# Reading a Helical Interface on an Archaeal Transposase

## The target and its site

The target is an IS110 family transposase from Archaea, an enzyme that helps a mobile DNA element move; the sequence shown may be only one of its domains. No laboratory test stands behind this guide: the structures, and every effect on binding, are predictions from a model.

Target sequence: MYIPSKDVLRLRDIARHRARLVRIRTSLKCRIKSYLQRDGVRYKMGWNKKSLDYLKGLDPKIANFVRILEAIDDEIKQVTREINLVAGNMRLANLLRTIPGIGSFSSLMILGEVGDVKRFKNPKSLVSYAGLCPGVHQSGDRTRSVVNRACNKWLKWVISECSGKASMLDGRYMKHYHRVKDRKGFKVARRSVARKMLIDIWHVRLCKNSFSFHPFTS

The binder is a 70-residue miniprotein, numbered from its first residue.

Starting binder sequence: DEDEIFEYLIELYKTNEEFREVILEALERNGIPTTPEFIEAFIEFFVAAMPDHDFSAEEIIELIEALFEN

Backbone model:
Amino acid sequence: MYIPSKDVLRLRDIARHRARLVRIRTSLKCRIKSYLQRDGVRYKMGWNKKSLDYLKGLDPKIANFVRILEAIDDEIKQVTREINLVAGNMRLANLLRTIPGIGSFSSLMILGEVGDVKRFKNPKSLVSYAGLCPGVHQSGDRTRSVVNRACNKWLKWVISECSGKASMLDGRYMKHYHRVKDRKGFKVARRSVARKMLIDIWHVRLCKNSFSFHPFTS
Amino acid sequence: DEDEIFEYLIELYKTNEEFREVILEALERNGIPTTPEFIEAFIEFFVAAMPDHDFSAEEIIELIEALFEN
């Protein structure tokens, strides 16, 4: 049984908090747009101060949504500044950020969700923990499926997003994606490039002193 | 189910200028080429981020903007 350290739990909490706030902000923006749509208005303005001041003048309910949106946005900005400071001063986060598609936020989330990488016997164990193992699909049998589907959904989510960016920004991930897509389709290719990135992370973390590079250079 | 979402998003890209412009601007801001190959790849990845079919074009646009904030 693995028990995360206080430091790992703190990284996990701050990263999850930012992720949840961003989701709430998106929901509020969608709600404002939907409310305007009822009056036949397609909202095409951005979300800058001038646009928000305009929205506040339209309707008391919209003004309430905008005030909540502003409060959430301020909290996101504050948490993001903290994340950038912590990641910038953390050698392991700086190592992860050398992987294309991984930035300050995702580096801290990965560190928090993975914890001590040595708890994983091999890279396949970490891939299984993220729910990215190939080929397992349970149809109709929920009892076995529950055991096989126990995974870290936050880790699955953040790796899926990072590997997607990597597949569009980095030639190594891009070639891997298209090679698998050509043979097996894009759904299989997405999982395959996510697995590749997680394996690269495992090697960087395990060999933090020596993944083809000096581990103390950041 | 993801196949249905994918076809919906491809059709939306073809028929909705605002949706198309949001994708192109997001790719450009992030240094990603805006050729058809990369647009298709973006949609292929974005399908997994869609919770269901009920999202309007306006809601999908906000999901795209949030995606690149991380």

The site on the target is largely helical and rich in positive charge: R18, R25, K29, K33, K165, K181, K187 and R190 all line it, with R42 and K44 on a nearby loop. Among them lie greasy or aromatic residues such as F105, M168, M174, Y177 and F186. In the starting model, binder helix 1 faces target F186 to R190, helix 3 covers M168 to K181 and reaches R190 and V193, and helix 4 runs along R18 to K33 and reaches E161. Binder helix 2 meets the loop at R42.

## Helices 3 and 4 of the binder

Trial 1 combines A48G on helix 3 with E62D on helix 4. In the parent sequence, binder A48 rests against target R190. Binder E62 lies against target K29, C30, K33 and W47, with a salt bridge to K33 and a hydrogen bond to W47. Does this version improve binding over the parent sequence?

No, binding is predicted to be on a par, and the parent sequence stays. G48 has only marginal contact with R190, and D62 keeps just the salt bridge to K33. Elsewhere, binder F38 now meets target F216, and the backbone of binder L67 hydrogen-bonds to K165. These gains may offset the losses.

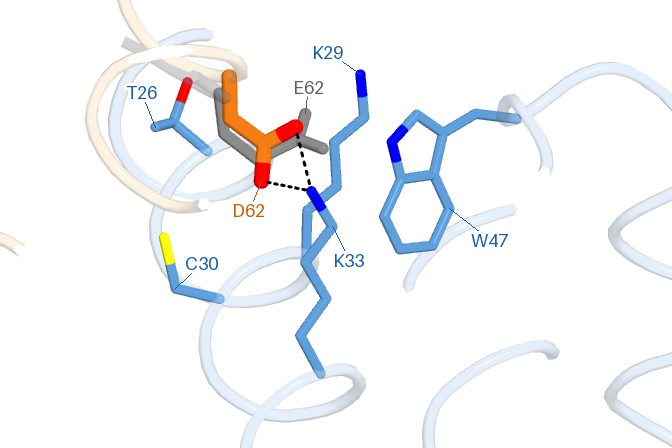
Close-up of E62D near target T26, K29, C30, K33 and W47, with the old side chain gray, the new one orange and the target's residues blue. The close-ups each come from a single predicted structure, whose polar contacts are dashed; the text goes by what most predictions agree on, which may be fewer bonds.

Trial 2 pairs L67D with E69Q, both near the end of helix 4. Binder L67 sits against target E161. Binder E69 forms a salt bridge with target R25, while its backbone hydrogen-bonds to R18. Is the effect on affinity positive, negative or null?

Negative, and by a wide margin, in the model's estimate; the parent sequence is unchanged. The model settles on no reliable arrangement, so new contacts cannot be read. One inference is that D67 sets a negative charge beside the acidic E161, but the trial cannot separate the two substitutions.

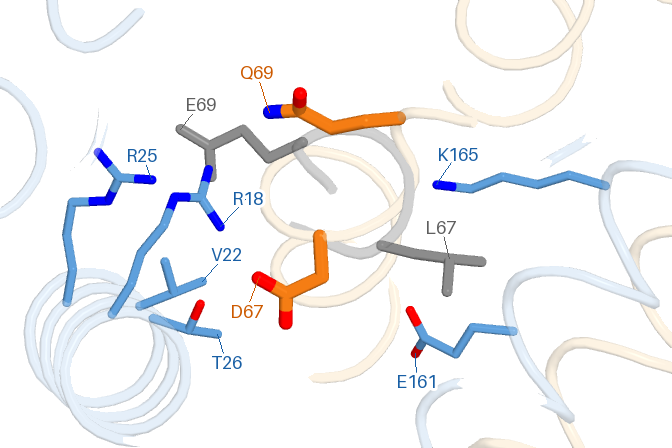
Close-up of E69Q and L67D, laid onto the earlier design's pose, near target R18, V22, R25, T26, E161 and K165.

Trial 3 joins F45T on helix 3 to E62I on helix 4. Binder F45 nestles among target G164, S167, Y177, R190 and V193. Binder E62 has the contacts described in trial 1, including its salt bridge to K33. Rate the pair as positive, negative or null for affinity.

Negative, most likely, and the predicted loss is large. The parent sequence stays, and again the model offers no dependable placement. Threonine is much smaller than phenylalanine and not aromatic, so it probably cannot fill the same space, though E62I may share the blame.

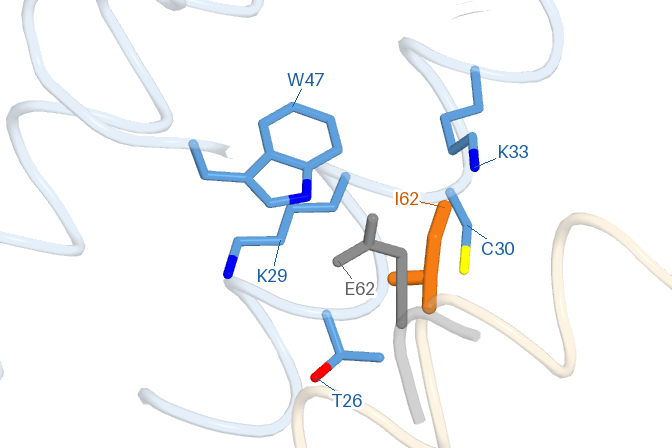
Close-up of E62I near target T26, K29, C30, K33 and W47.

## Helix 1, and the middle of helix 3

Trial 4 brings together E2L on helix 1 and E59L on helix 4. Binder E2 lies along target K187 and forms a salt bridge with R190; binder E59 rests on target C30. Is this variant likely to gain or lose affinity for the target?

Likely to lose it, and heavily, so the parent sequence is kept. No trustworthy pose emerges. Leucine at position 2 cannot pair with R190 as glutamate does, which may contribute; how much belongs to E59L is unknown.

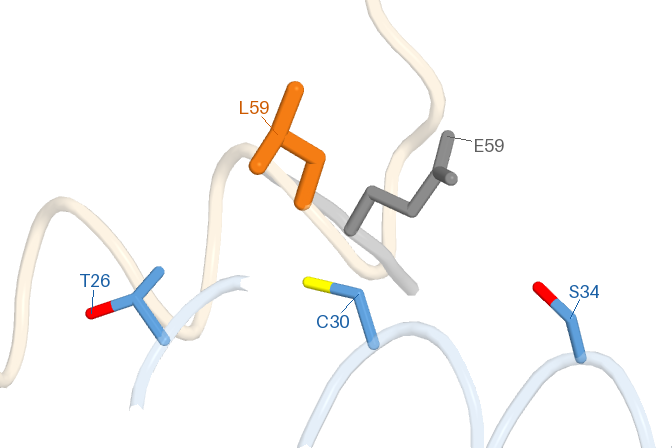
Close-up of E59L near target T26, C30 and S34.

Trial 5 makes a single substitution, F42L on helix 3. Binder F42 sits against target M168. Is the variant going to bind the target worse?

Yes, far worse, according to the model, and the parent sequence stands. The new side chain's contacts cannot be read with confidence. Leucine is smaller and lacks the aromatic ring, a plausible reason, but one contact with M168 does not explain so large a drop.

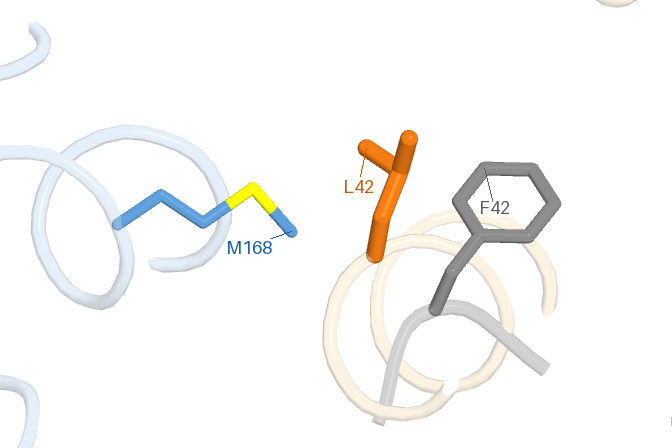
Close-up of F42L near target M168.

## The basic loop and the end of helix 4

Trial 6 sets E18D on helix 2 beside E58D on helix 4. Binder E18 has a salt bridge with target R42, while binder E58 comes only marginally near target K33 and R42. What would you expect the pair to do to the strength of binding?

Probably strengthen it. Both substitutions are carried into the new parent sequence. D18 now forms salt bridges with both R42 and K44, and D58 forms one with R42. The likely reason is a better match between acidic side chains and a basic loop, though the gain belongs to the pair.

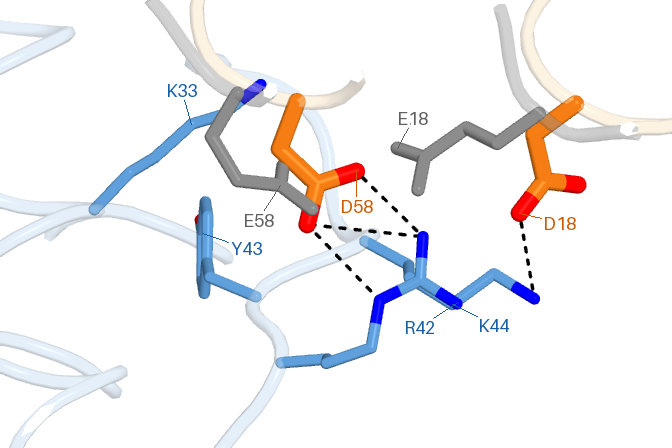
Close-up of E58D and E18D near target K33, R42, Y43 and K44.

Trial 7 tests L67F alone. Binder L67 still rests against target E161. Compared with the parent sequence, does the variant improve binding?

Yes, binding is predicted to improve, and F67 joins the parent sequence. F67 keeps the contact with E161, and its backbone hydrogen-bonds to K165. Binder E69 gains a salt bridge with R18, while E2 loses its contact with K187. The larger aromatic side chain probably covers more of the surface here.

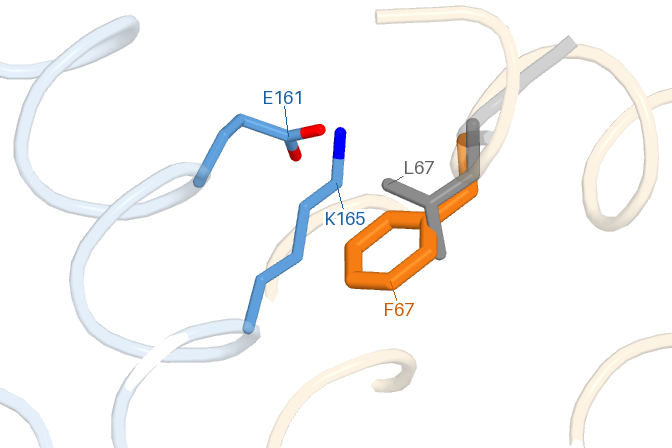
Close-up of L67F near target E161 and K165.

Trial 8 places E59K and E62N together on helix 4. Binder E59 touches target C30; binder E62 spans K29, C30, K33 and W47, with its salt bridge to K33 and hydrogen bond to W47. Is the effect on affinity positive, negative or null?

Negative, the model predicts, and the parent sequence remains. K59 still touches C30, but N62 loses W47 and the salt bridge. Elsewhere, F67 loses its backbone hydrogen bond to K165, and E69 its salt bridge with R18. K59 also adds positive charge to an already basic region, a possible cause that this paired trial cannot isolate.

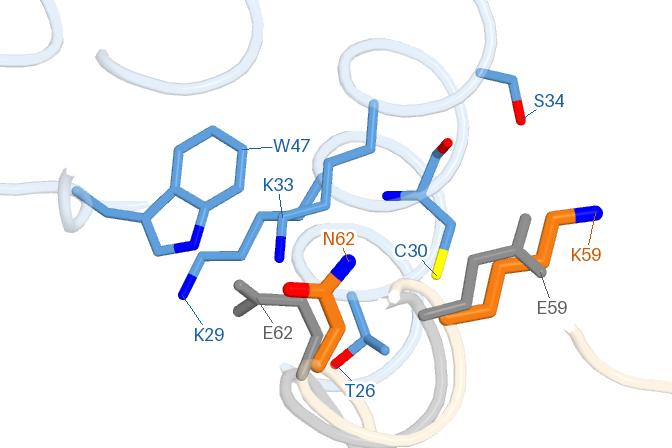
Close-up of E62N and E59K near target T26, K29, C30, K33, S34 and W47.

## Both ends of the interface

Trial 9 couples E2A on helix 1 with F67K on helix 4. Binder E2 has a salt bridge with target R190. Binder F67 lies against E161, its backbone hydrogen-bonded to K165. Rate the pair as positive, negative or null for affinity.

Negative, most likely, with a large predicted loss; the parent sequence holds. The model gives no reliable pose. Alanine cannot replace the charge facing R190, and that may matter, but the loss of the aromatic ring at position 67 is tested at the same time.

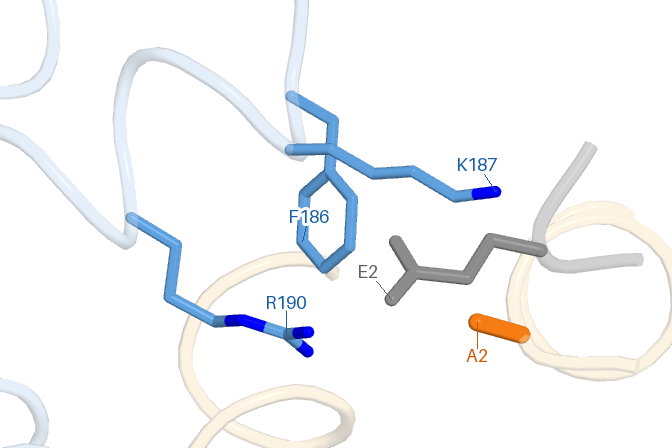
Close-up of E2A near target F186, K187 and R190.

Trial 10 unites D3F on helix 1 with F42Y on helix 3. Binder D3 forms a salt bridge with target K187, and binder F42 rests against M168. Is this variant likely to gain or lose affinity?

Likely to lose a great deal of it, so neither substitution is kept. F3 turns to target F186 and gives up the salt bridge, while Y42 still meets M168. Binder E2 regains contact with K187, but F67 loses its backbone hydrogen bond to K165. The lost charge pairing may contribute; the contacts alone do not account for the size of the drop.

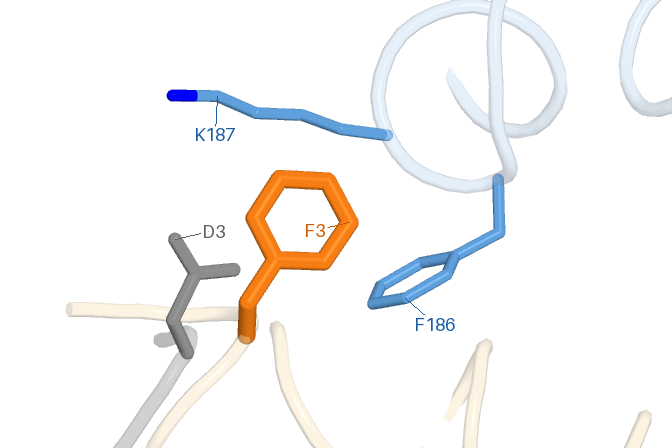
Close-up of D3F near target F186 and K187.

Trial 11 links F6V on helix 1 to L63Y on helix 4. Binder F6 sits against target F186, whereas binder L63 only just reaches T26. Is the variant going to bind the target worse?

No, better, by the model's prediction, and both substitutions enter the parent sequence. V6 still meets F186, and Y63 now lies against T26 and C30. Binder E2 gains contact with F186 and K187, while E69 loses its salt bridge with R18. Tyrosine's larger aromatic side chain plausibly helps, but the pair shares the credit.

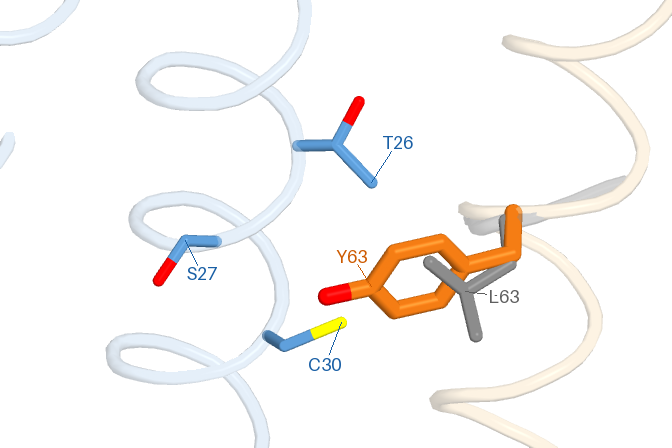
Close-up of L63Y near target T26, S27 and C30.

## Helix 2 and the rim

Trial 12 alters N16D, in a loop, and L24E, on helix 2. Neither binder residue has a steady contact with the target. What would you expect the pair to do to the strength of binding?

Probably nothing, so the parent sequence stays. Neither D16 nor E24 makes a steady contact either, which fits a predicted effect near zero.

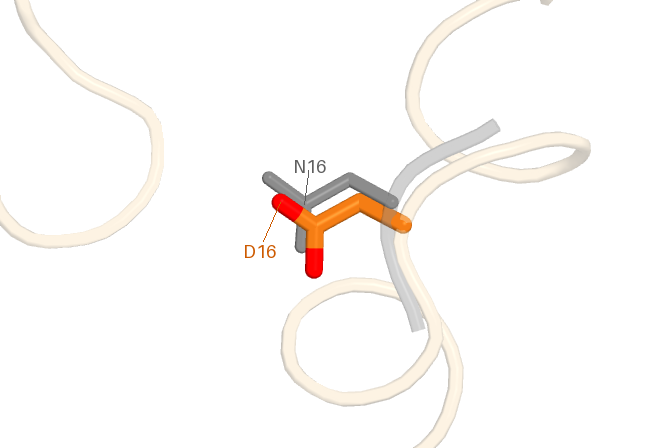
Close-up of N16D, with no target residue close enough to be drawn.

## Helices 1, 3 and 4 revisited

Trial 13 matches D3E on helix 1 with E62I on helix 4. Binder D3 forms its salt bridge with target K187. Binder E62 covers K29, C30, K33 and W47, with a salt bridge to K33 and a hydrogen bond to W47. Does this version improve binding over the parent sequence?

No, binding is predicted to be on a par, and the parent sequence stays. E3 keeps the salt bridge and adds contact with F186. I62 loses its polar links but touches T26 as well as the earlier four residues. Binder D58 loses its links to K33 and R42, and F67 its contact with E161. Added contact may balance these losses.

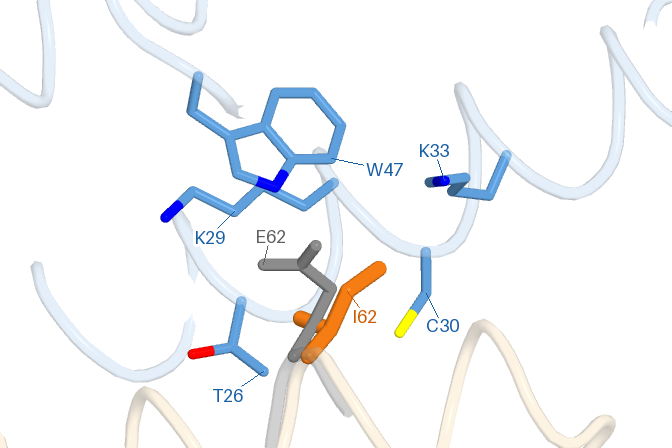
Close-up of E62I near target T26, K29, C30, K33 and W47.

Trial 14 introduces A41I alone, on helix 3. Binder A41 is only marginally in reach of target M168, M174 and Y177. Is the effect on affinity positive, negative or null?

Null, as far as the model can tell, and the parent sequence is unchanged. I41 lies firmly against all three residues and H178 too. The contacts do not explain why this extra coverage brings no predicted gain.

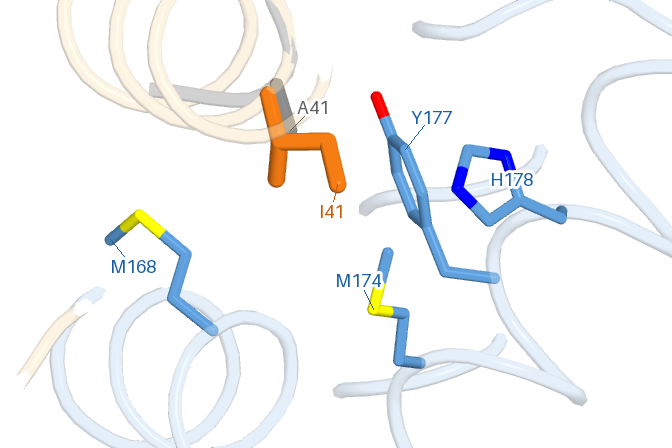
Close-up of A41I near target M168, M174, Y177 and H178.

Trial 15 examines E59Q alone, on helix 4. Binder E59 rests on target C30. Rate the substitution as positive, negative or null for affinity.

Null, most likely, so E59 remains. Q59 keeps its place against C30, and its side chain hydrogen-bonds to that residue's backbone. Keeping the C30 contact may be enough to hold affinity steady despite the lost charge.

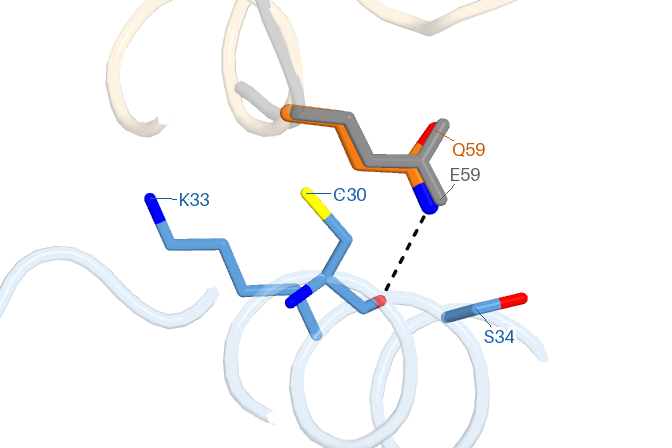
Close-up of E59Q near target C30, K33 and S34.

## The whole interface

The best design overall is the parent sequence that emerges from trial 11. It carries F6V, E18D, E58D, L63Y and L67F, and is predicted to bind far better than the starting design.

Final binder sequence: DEDEIVEYLIELYKTNEDFREVILEALERNGIPTTPEFIEAFIEFFVAAMPDHDFSADEIIEYIEAFFEN

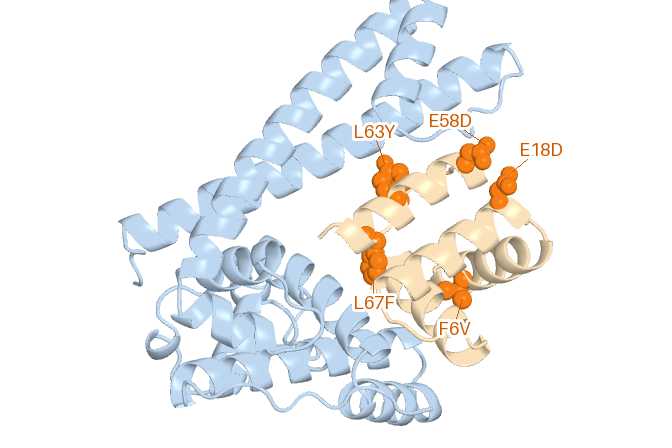
The whole final complex, with the target pale blue, the binder pale orange and the side chains that differ from the start shown as orange spheres.

## What this target wants from a binder

The predictions favor acidic side chains opposite the target's basic patches and aromatic ones over its greasier ground. On binder helix 1, an acid at position 3 can pair with K187: aspartate and glutamate both look acceptable. Glutamate at position 2 faces R190, and both trials that remove it fare far worse, though each carries a second substitution. Aspartates at 18 and 58 suit the basic loop, as a pair.

On helix 3, phenylalanine at 42 is the clearest requirement, since leucine alone costs a great deal. Phenylalanine at 45 probably matters too, but its only trial is shared. More bulk at 41 adds contact without predicted benefit.

On helix 4, phenylalanine at 67 is favored over leucine by a trial of its own. Charged residues there are best avoided, although both were tested in company. Tyrosine at 63 looks useful, with its credit shared with valine at 6. Position 59 tolerates glutamine; lysine and leucine appear only in losing pairs. Position 62 seems forgiving: aspartate and isoleucine each appear in a pair that holds level, so its salt bridge to K33 may not be essential. Above all, a new contact is no promise of tighter binding, even in the model.